Q: Which surface of the target does this nanobody cover?

A: It comes to lie across strands, helices and surrounding loops of human riboflavin kinase. All structures and outcomes here are computed predictions, not measurements.

Q: Each chain is numbered sequentially. The target is: MRHLPYFCRGQVVRGFGRGSKQLGIPTANFPEQVVDNLPADISTGIYYGWASVGSGDVHKMVVSIGWNPYYKNTKKSMETHIMHTFKEDFYGEILNVAIVGYLRPEKNFDSLESLISAIQGDIEEAKKRLELPEHLKIKEDNFFQVSKSKIMNGH

The starting nanobody is: EVQLVESGGGLVQPGGSLTLSCAASGFDISYFDMAWYRQAPGKKRELVAYIRDDGSTNYMKSVKGRFTISRDNAKNSVYLQMNSLRAEDTAVYYCAAVGRFYNFRYWGQGTLVTVSS

Here is the predicted structure of the unmutated complex.
Amino acid sequence: MRHLPYFCRGQVVRGFGRGSKQLGIPTANFPEQVVDNLPADISTGIYYGWASVGSGDVHKMVVSIGWNPYYKNTKKSMETHIMHTFKEDFYGEILNVAIVGYLRPEKNFDSLESLISAIQGDIEEAKKRLELPEHLKIKEDNFFQVSKSKIMNGH
Amino acid sequence: EVQLVESGGGLVQPGGSLTLSCAASGFDISYFDMAWYRQAPGKKRELVAYIRDDGSTNYMKSVKGRFTISRDNAKNSVYLQMNSLRAEDTAVYYCAAVGRFYNFRYWGQGTLVTVSS
Repeated sequence: MRHLPYFCRGQVVRGFGRGSKQLGIPTANFPEQVVDNLPADISTGIYYGWASVGSGDVHKMVVSIGWNPYYKNTKKSMETHIMHTFKEDFYGEILNVAIVGYLRPEKNFDSLESLISAIQGDIEEAKKRLELPEHLKIKEDNFFQVSKSKIMNGH
Repeated sequence: EVQLVESGGGLVQPGGSLTLSCAASGFDISYFDMAWYRQAPGKKRELVAYIRDDGSTNYMKSVKGRFTISRDNAKNSVYLQMNSLRAEDTAVYYCAAVGRFYNFRYWGQGTLVTVSS
């Protein structure tokens, strides 16, 4: 992918991904303005990479990039699942994301069981791919080191 | 078991009104965006109205001002008030639970609305 790795950060918002939390797969999401800045040639689909919250550790993640249903394919959505169980709510913290790879195109699902199975499979594949040396380098990128050493305010 | 059950469909004259109801069981709608879709014979299923978990709404252009989506999380239910009905509103109406993560949609069985003289 010409635009990968793609780095972005923004303040964590509530209200998105709450249904996935009920499924045991909570998401940490960006404000619409951050999502609007995604390059046009980053297509919809399932991606993988690295994420951190505030000055916290860097974790593996999967992210679903899709079309916002309200805007007839003119605005994308971005829903990030961080592969870490956080002890407390981090609303208002800075979410730091590096998208490093593409897993697959979107699928339609006609049951909760098939959705959960697909998500679990994507998580396992992402974990494997994130052990490749080229992706491990991004975990240690200065992008994440800067977030650990100072307060981020949209930079 | 996860279920969405639509009701309130029927035959109505042009200019009339109907209220559709959607009762959910087996999951809590307060964690989801909810929507009504419709499918007329020979046509693709299309989004009619959308309501987010925070109560904000969006409508397709042809129903804006005539249809109102609402939710009652305490009753685990979603509604579609349809006013000033037209023949082109004739369709099977489906309630859906909507997740943006993985573009998830879970559908009810549908309720038929017929608008005819």

The first trial gives the binder aspartate in place of both Arg52 and Asn58 in CDR2, and glutamate in place of Arg105 in CDR3. The starting design has no reliable placement, so their contacts are unknown. What is the verdict?

A: Neutral; predicted binding is about flat. The more acidic binder finds no definite position either, and the starting design remains the parent sequence, the best so far.

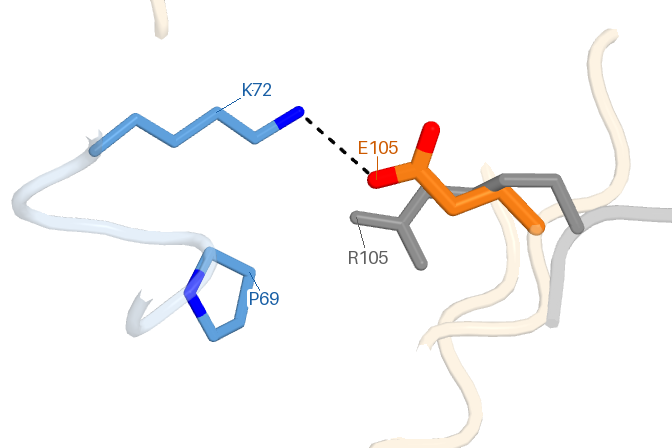
Glutamate (orange, new) in place of binder Arg105 (gray, old), with target Pro69 and Lys72 (blue). In every panel, a dashed line is a polar contact in that particular model; the text follows the consensus of the predictions, so the two can differ.

Q: How do serine in place of binder Phe32, and glutamine in place of both Asp53 and Tyr102, change affinity? Their original partners are also unknown.

A: They probably lower it, by prediction. Losing two aromatic rings may cost packing surface, but there are no dependable contacts to check.

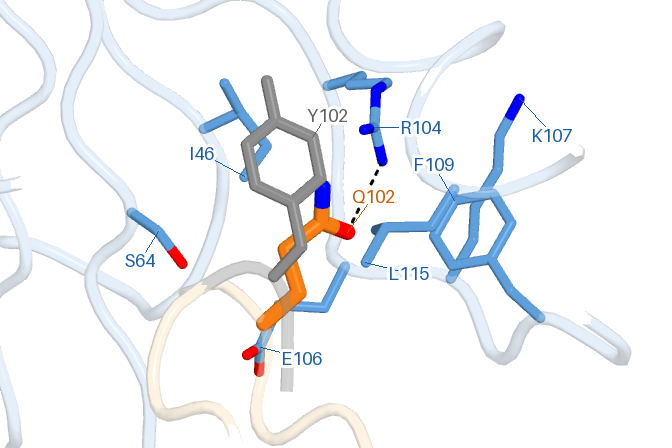
Glutamine in place of binder Tyr102, with target Ile46, Ser64, Phe109 and Leu115.

Q: Within the still unplaced CDR3, are methionine in place of Arg100, serine in place of Phe101 and isoleucine in place of Tyr102 likely to be harmful?

A: Yes, they are predicted to harm binding. Placement stays uncertain, and either the lost rings or the lost charge could be responsible.

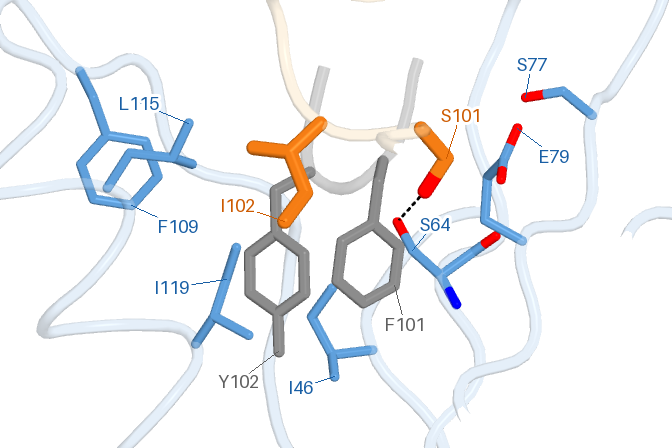
Isoleucine in place of binder Tyr102 and serine in place of Phe101, with target Ser64, Glu79, Phe109 and Ile119.

Q: Binder Tyr31, in CDR1, has no known partner. Suppose I say glutamine in place of Tyr31 would impair recognition. True?

A: Not true; modelled recognition improves, and this becomes the parent sequence. The binder now takes a definite position, with a backbone-to-backbone hydrogen bond from Gln31 to target Gly19. That bond needs no particular side chain, so perhaps removing the ring simply lets the loop approach.

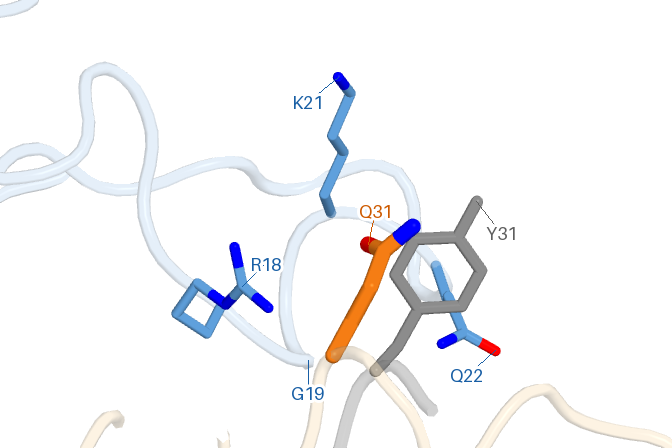
Glutamine in place of binder Tyr31, with target Arg18, Gly19, Lys21 and Gln22.

Q: Binder Arg52 now forms a salt bridge with target Glu32, rests against Tyr70 and hydrogen-bonds to Tyr71. Does threonine in place of Arg52 favour binding or disfavour it?

A: Neither, the prediction suggests, so the parent sequence stays. Threonine keeps only the Tyr70 contact. New packing elsewhere, including binder Ser56 against target Tyr70, may offset the lost polar bonds.

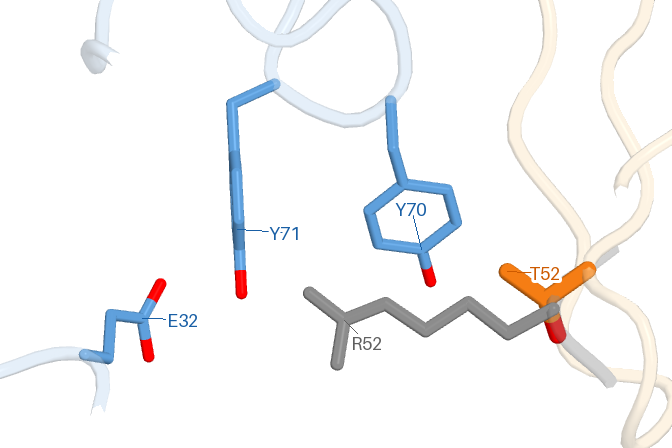
Threonine in place of binder Arg52, with target Glu32, Tyr70 and Tyr71.

Q: Binder Asn58 lies against target Tyr70 and hydrogen-bonds to its backbone, while binder Arg105 grazes target Pro69. Should aspartate in place of Asn58, together with glutamate in place of Arg105, be avoided?

A: As a pair, yes; predicted binding drops. The binder loses its settled position. Added negative charge may be the trouble, though this trial cannot say at which site.

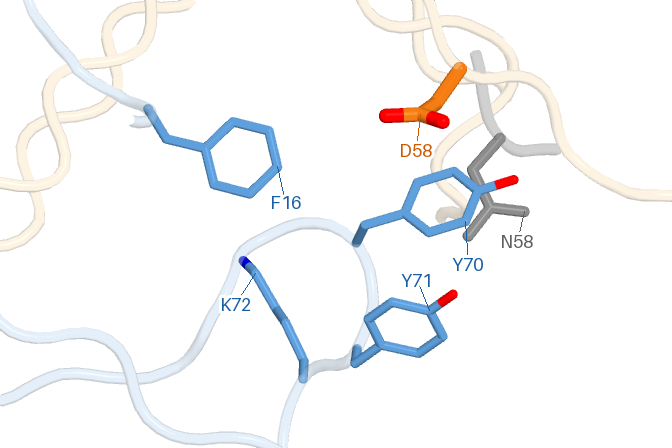
Aspartate in place of binder Asn58, with target Tyr70, Tyr71 and Lys72.

Q: Binder Phe27 brushes target Gln22, and binder Asp28 makes a backbone hydrogen bond to it. Binder Phe101 nestles among target Ser20, Ile25, Thr27, Ser64, Glu79, His81 and Ile119. What verdict would you give glutamine in place of Phe27, serine in place of Asp28 and tyrosine in place of Phe101?

A: Very unfavourable; computed binding falls sharply. No reliable placement survives. The pocket around Phe101 may lack room for a hydroxyl, but the CDR1 replacements could also be responsible.

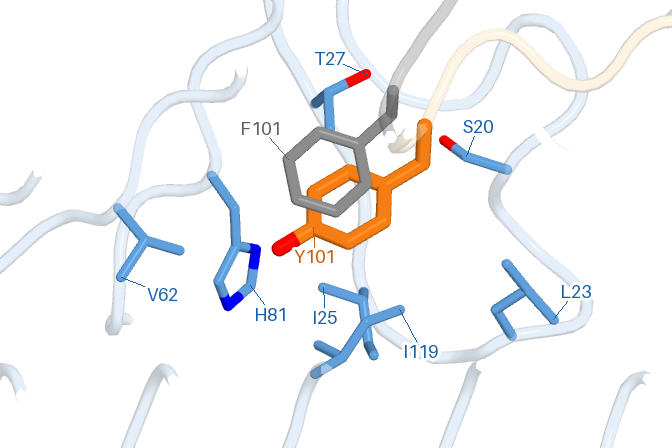
Tyrosine in place of binder Phe101, with target Ile25, Thr27, Val62, His81 and Ile119.

Q: Binder Phe32 touches target Gly19, binder Arg52 still engages target Glu32, Tyr70 and Tyr71, and binder Gly99 has no consistent partner. How do tyrosine in place of Phe32, lysine in place of Arg52 and isoleucine in place of Gly99 change affinity?

A: They are predicted to raise it greatly, and all enter the parent sequence. Tyr32 keeps target Gly19 and adds packing and a hydrogen bond with Gln22. Lys52 retains target Glu32 and Tyr70, Ile99 meets target Ser20, and binder Phe104 gains target Phe109 and Ser111. Isoleucine may stiffen CDR3 while adding nonpolar surface, but no replacement can be credited alone.

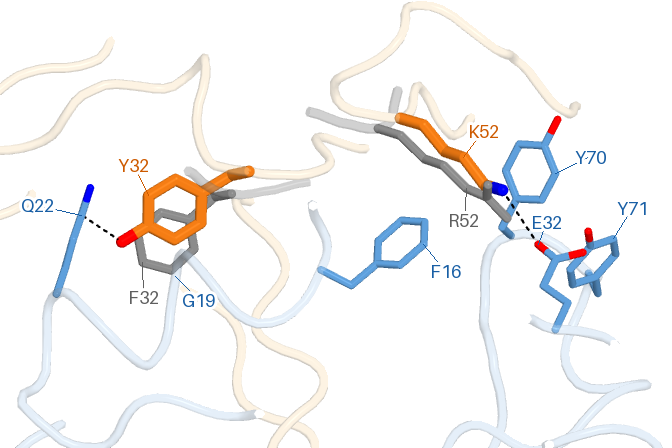
Lysine in place of binder Arg52 and tyrosine in place of Phe32, with target Gly19, Gln22, Glu32 and Tyr70.

Q: Binder Arg100 contacts target Phe16 and Ser77 and forms a salt bridge with Glu79; binder Asn58 still holds target Tyr70. Is lysine in place of Arg100, with aspartate in place of Asn58, likely to be harmful?

A: No, a slight benefit is predicted, and both join the parent sequence. Asp58 stays against target Tyr70 and forms a salt bridge with Lys72. Lys100 touches target Pro69 and Glu79, but loses the bridge and sits near the like charge of target Arg14. Binder Val2 and Phe27 also reach target Leu23. These gains may narrowly outweigh the losses.

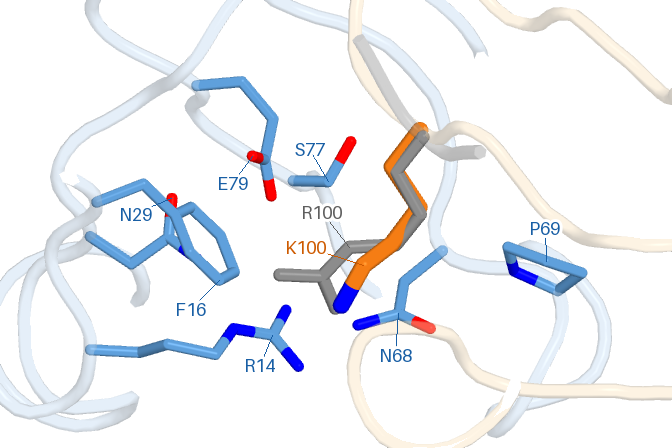
Lysine in place of binder Arg100, with target Arg14, Phe16, Pro69 and Glu79.

Q: Binder Lys52 and Asp58 pair with target Glu32 and Lys72 respectively, and both touch Tyr70. Is it true that aspartate in place of Lys52, with asparagine in place of Asp58, would impair recognition?

A: True, modelled recognition is badly impaired. The binder shifts, with Asp52 pairing with target Arg14 and Asn58 holding target Tyr70. Repulsion between Asp52 and target Glu32 plausibly drives the move.

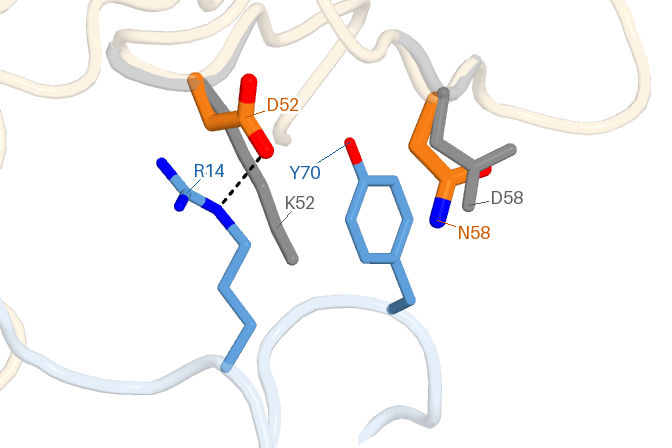
Aspartate in place of binder Lys52 and asparagine in place of Asp58, with target Arg14 and Tyr70 and the old binder overlaid on the new pose.

Q: Binder Ala97 only skims target Leu23. Does methionine in place of Ala97 favour binding or disfavour it?

A: It disfavours predicted binding. Methionine makes just a glancing contact with target Leu112, while binder Val2 and Phe27 lose target Leu23. The longer side chain may disturb neighbouring packing while offering little itself.

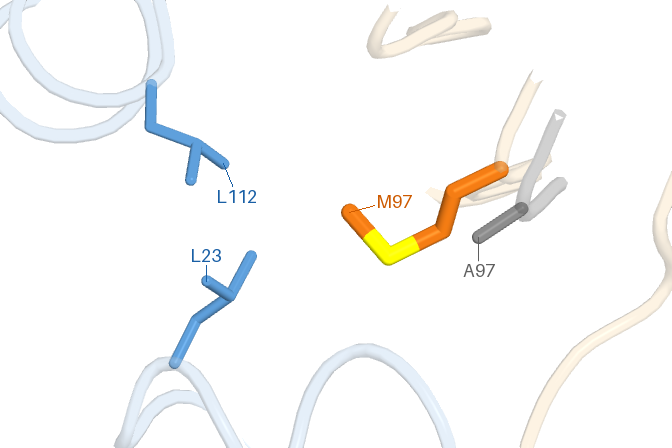
Methionine in place of binder Ala97, with target Leu23 and Leu112.

Q: Binder Lys52 holds target Glu32 and Tyr70, and binder Phe101 fills the pocket around target Ile25 and His81. Should methionine in place of Lys52, with leucine in place of Phe101, be avoided?

A: Yes, expected binding drops steeply. The binder moves, and Met52 lands against target Ser20. Leu101 keeps much of the pocket but loses target Ile25. Leucine may fill it less well than a flat ring, although the replacements' effects cannot be separated.

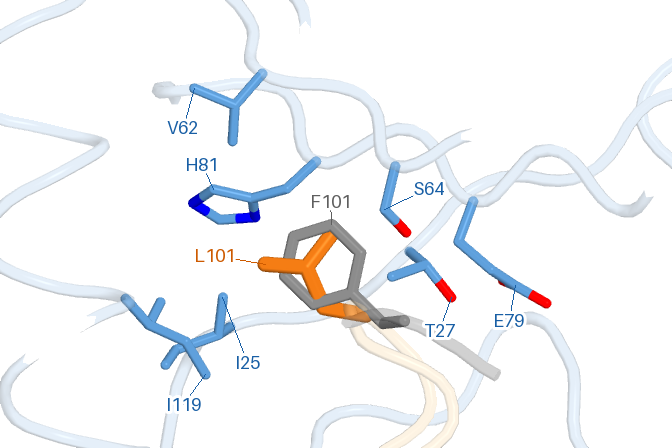
Leucine in place of binder Phe101, with target Ile25, Thr27, Ser64, His81 and Ile119.

Q: Binder Gln31 now hardly reaches target Arg14, binder Asp58 pairs with target Lys72, and binder Lys100 touches target Pro69 and Glu79. What is your verdict on phenylalanine in place of Gln31, asparagine in place of Asp58 and arginine in place of Lys100?

A: Neutral; computed binding is roughly level, and the parent sequence stays. Phe31 makes backbone hydrogen bonds with target Arg18 and Gly19, so a ring is tolerable here in this setting. Arg100 regains its salt bridge with target Glu79 as Asn58 gives up target Lys72, perhaps an even trade.

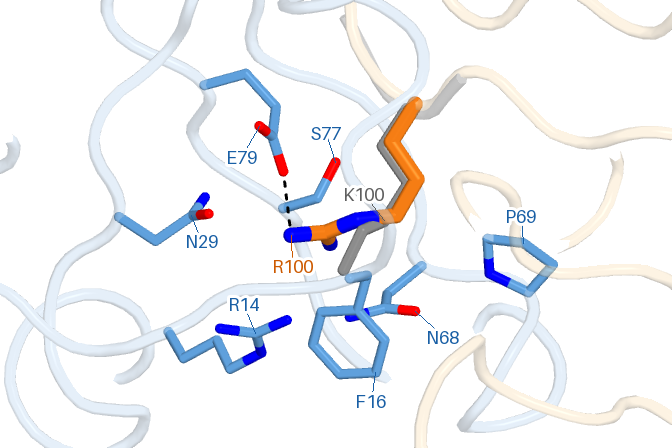
Arginine in place of binder Lys100, with target Phe16, Asn68 and Glu79.

Q: How does asparagine in place of binder Asp58 alone change affinity, given the aspartate's hold on target Tyr70 and Lys72?

A: Predicted affinity is about unchanged, so Asp58 is retained. Asn58 lies against target Tyr70 and hydrogen-bonds to its backbone, apparently making up for the salt bridge. This suggests that binder Glu105 and Asp52 account for the losses seen when each is paired with a replacement at position 58.

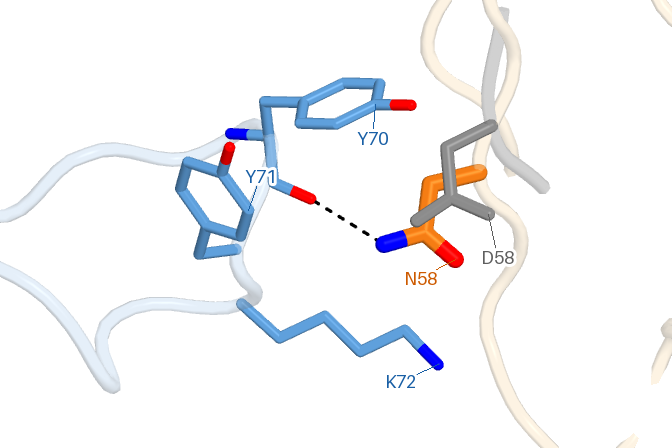
Asparagine in place of binder Asp58, with target Tyr70, Tyr71 and Lys72.

Q: Which design is best overall?

A: The one carrying Gln31, Tyr32, Lys52, Asp58, Ile99 and Lys100. It is predicted to bind far better than the start, with moderate confidence in its interface. Its sequence is: EVQLVESGGGLVQPGGSLTLSCAASGFDISQYDMAWYRQAPGKKRELVAYIKDDGSTDYMKSVKGRFTISRDNAKNSVYLQMNSLRAEDTAVYYCAAVIKFYNFRYWGQGTLVTVSS

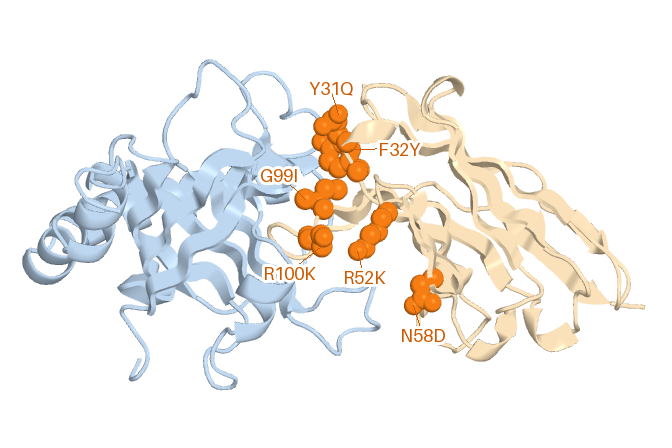
The final complex, with the target pale blue, the binder pale orange and side chains that differ from the start as orange spheres.

Q: What does this target want from a binder?

A: The predictions favour an aromatic CDR3. Binder Phe101 sits among target Ile25, His81 and Ile119; binder Tyr102 meets target Ile46, Phe109 and Leu115 and hydrogen-bonds to Asp122; and binder Phe104 covers target Phe109 and Leu112. Binder Val2, Phe27, Tyr32 and Ile99 offer nonpolar surface to target Leu23, with small Ala97 nearby.

CDR2 gathers around target Tyr70, while binder Lys52 and Asp53 complement target Glu32 and Arg14. Threonine is tolerated at binder position 52 in an earlier parent sequence, and position 58 accepts aspartate or asparagine.

The predictions discourage methionine at binder position 97 and, judging from combined replacements, acids at 52 or 105 and departures from Phe101 and Tyr102.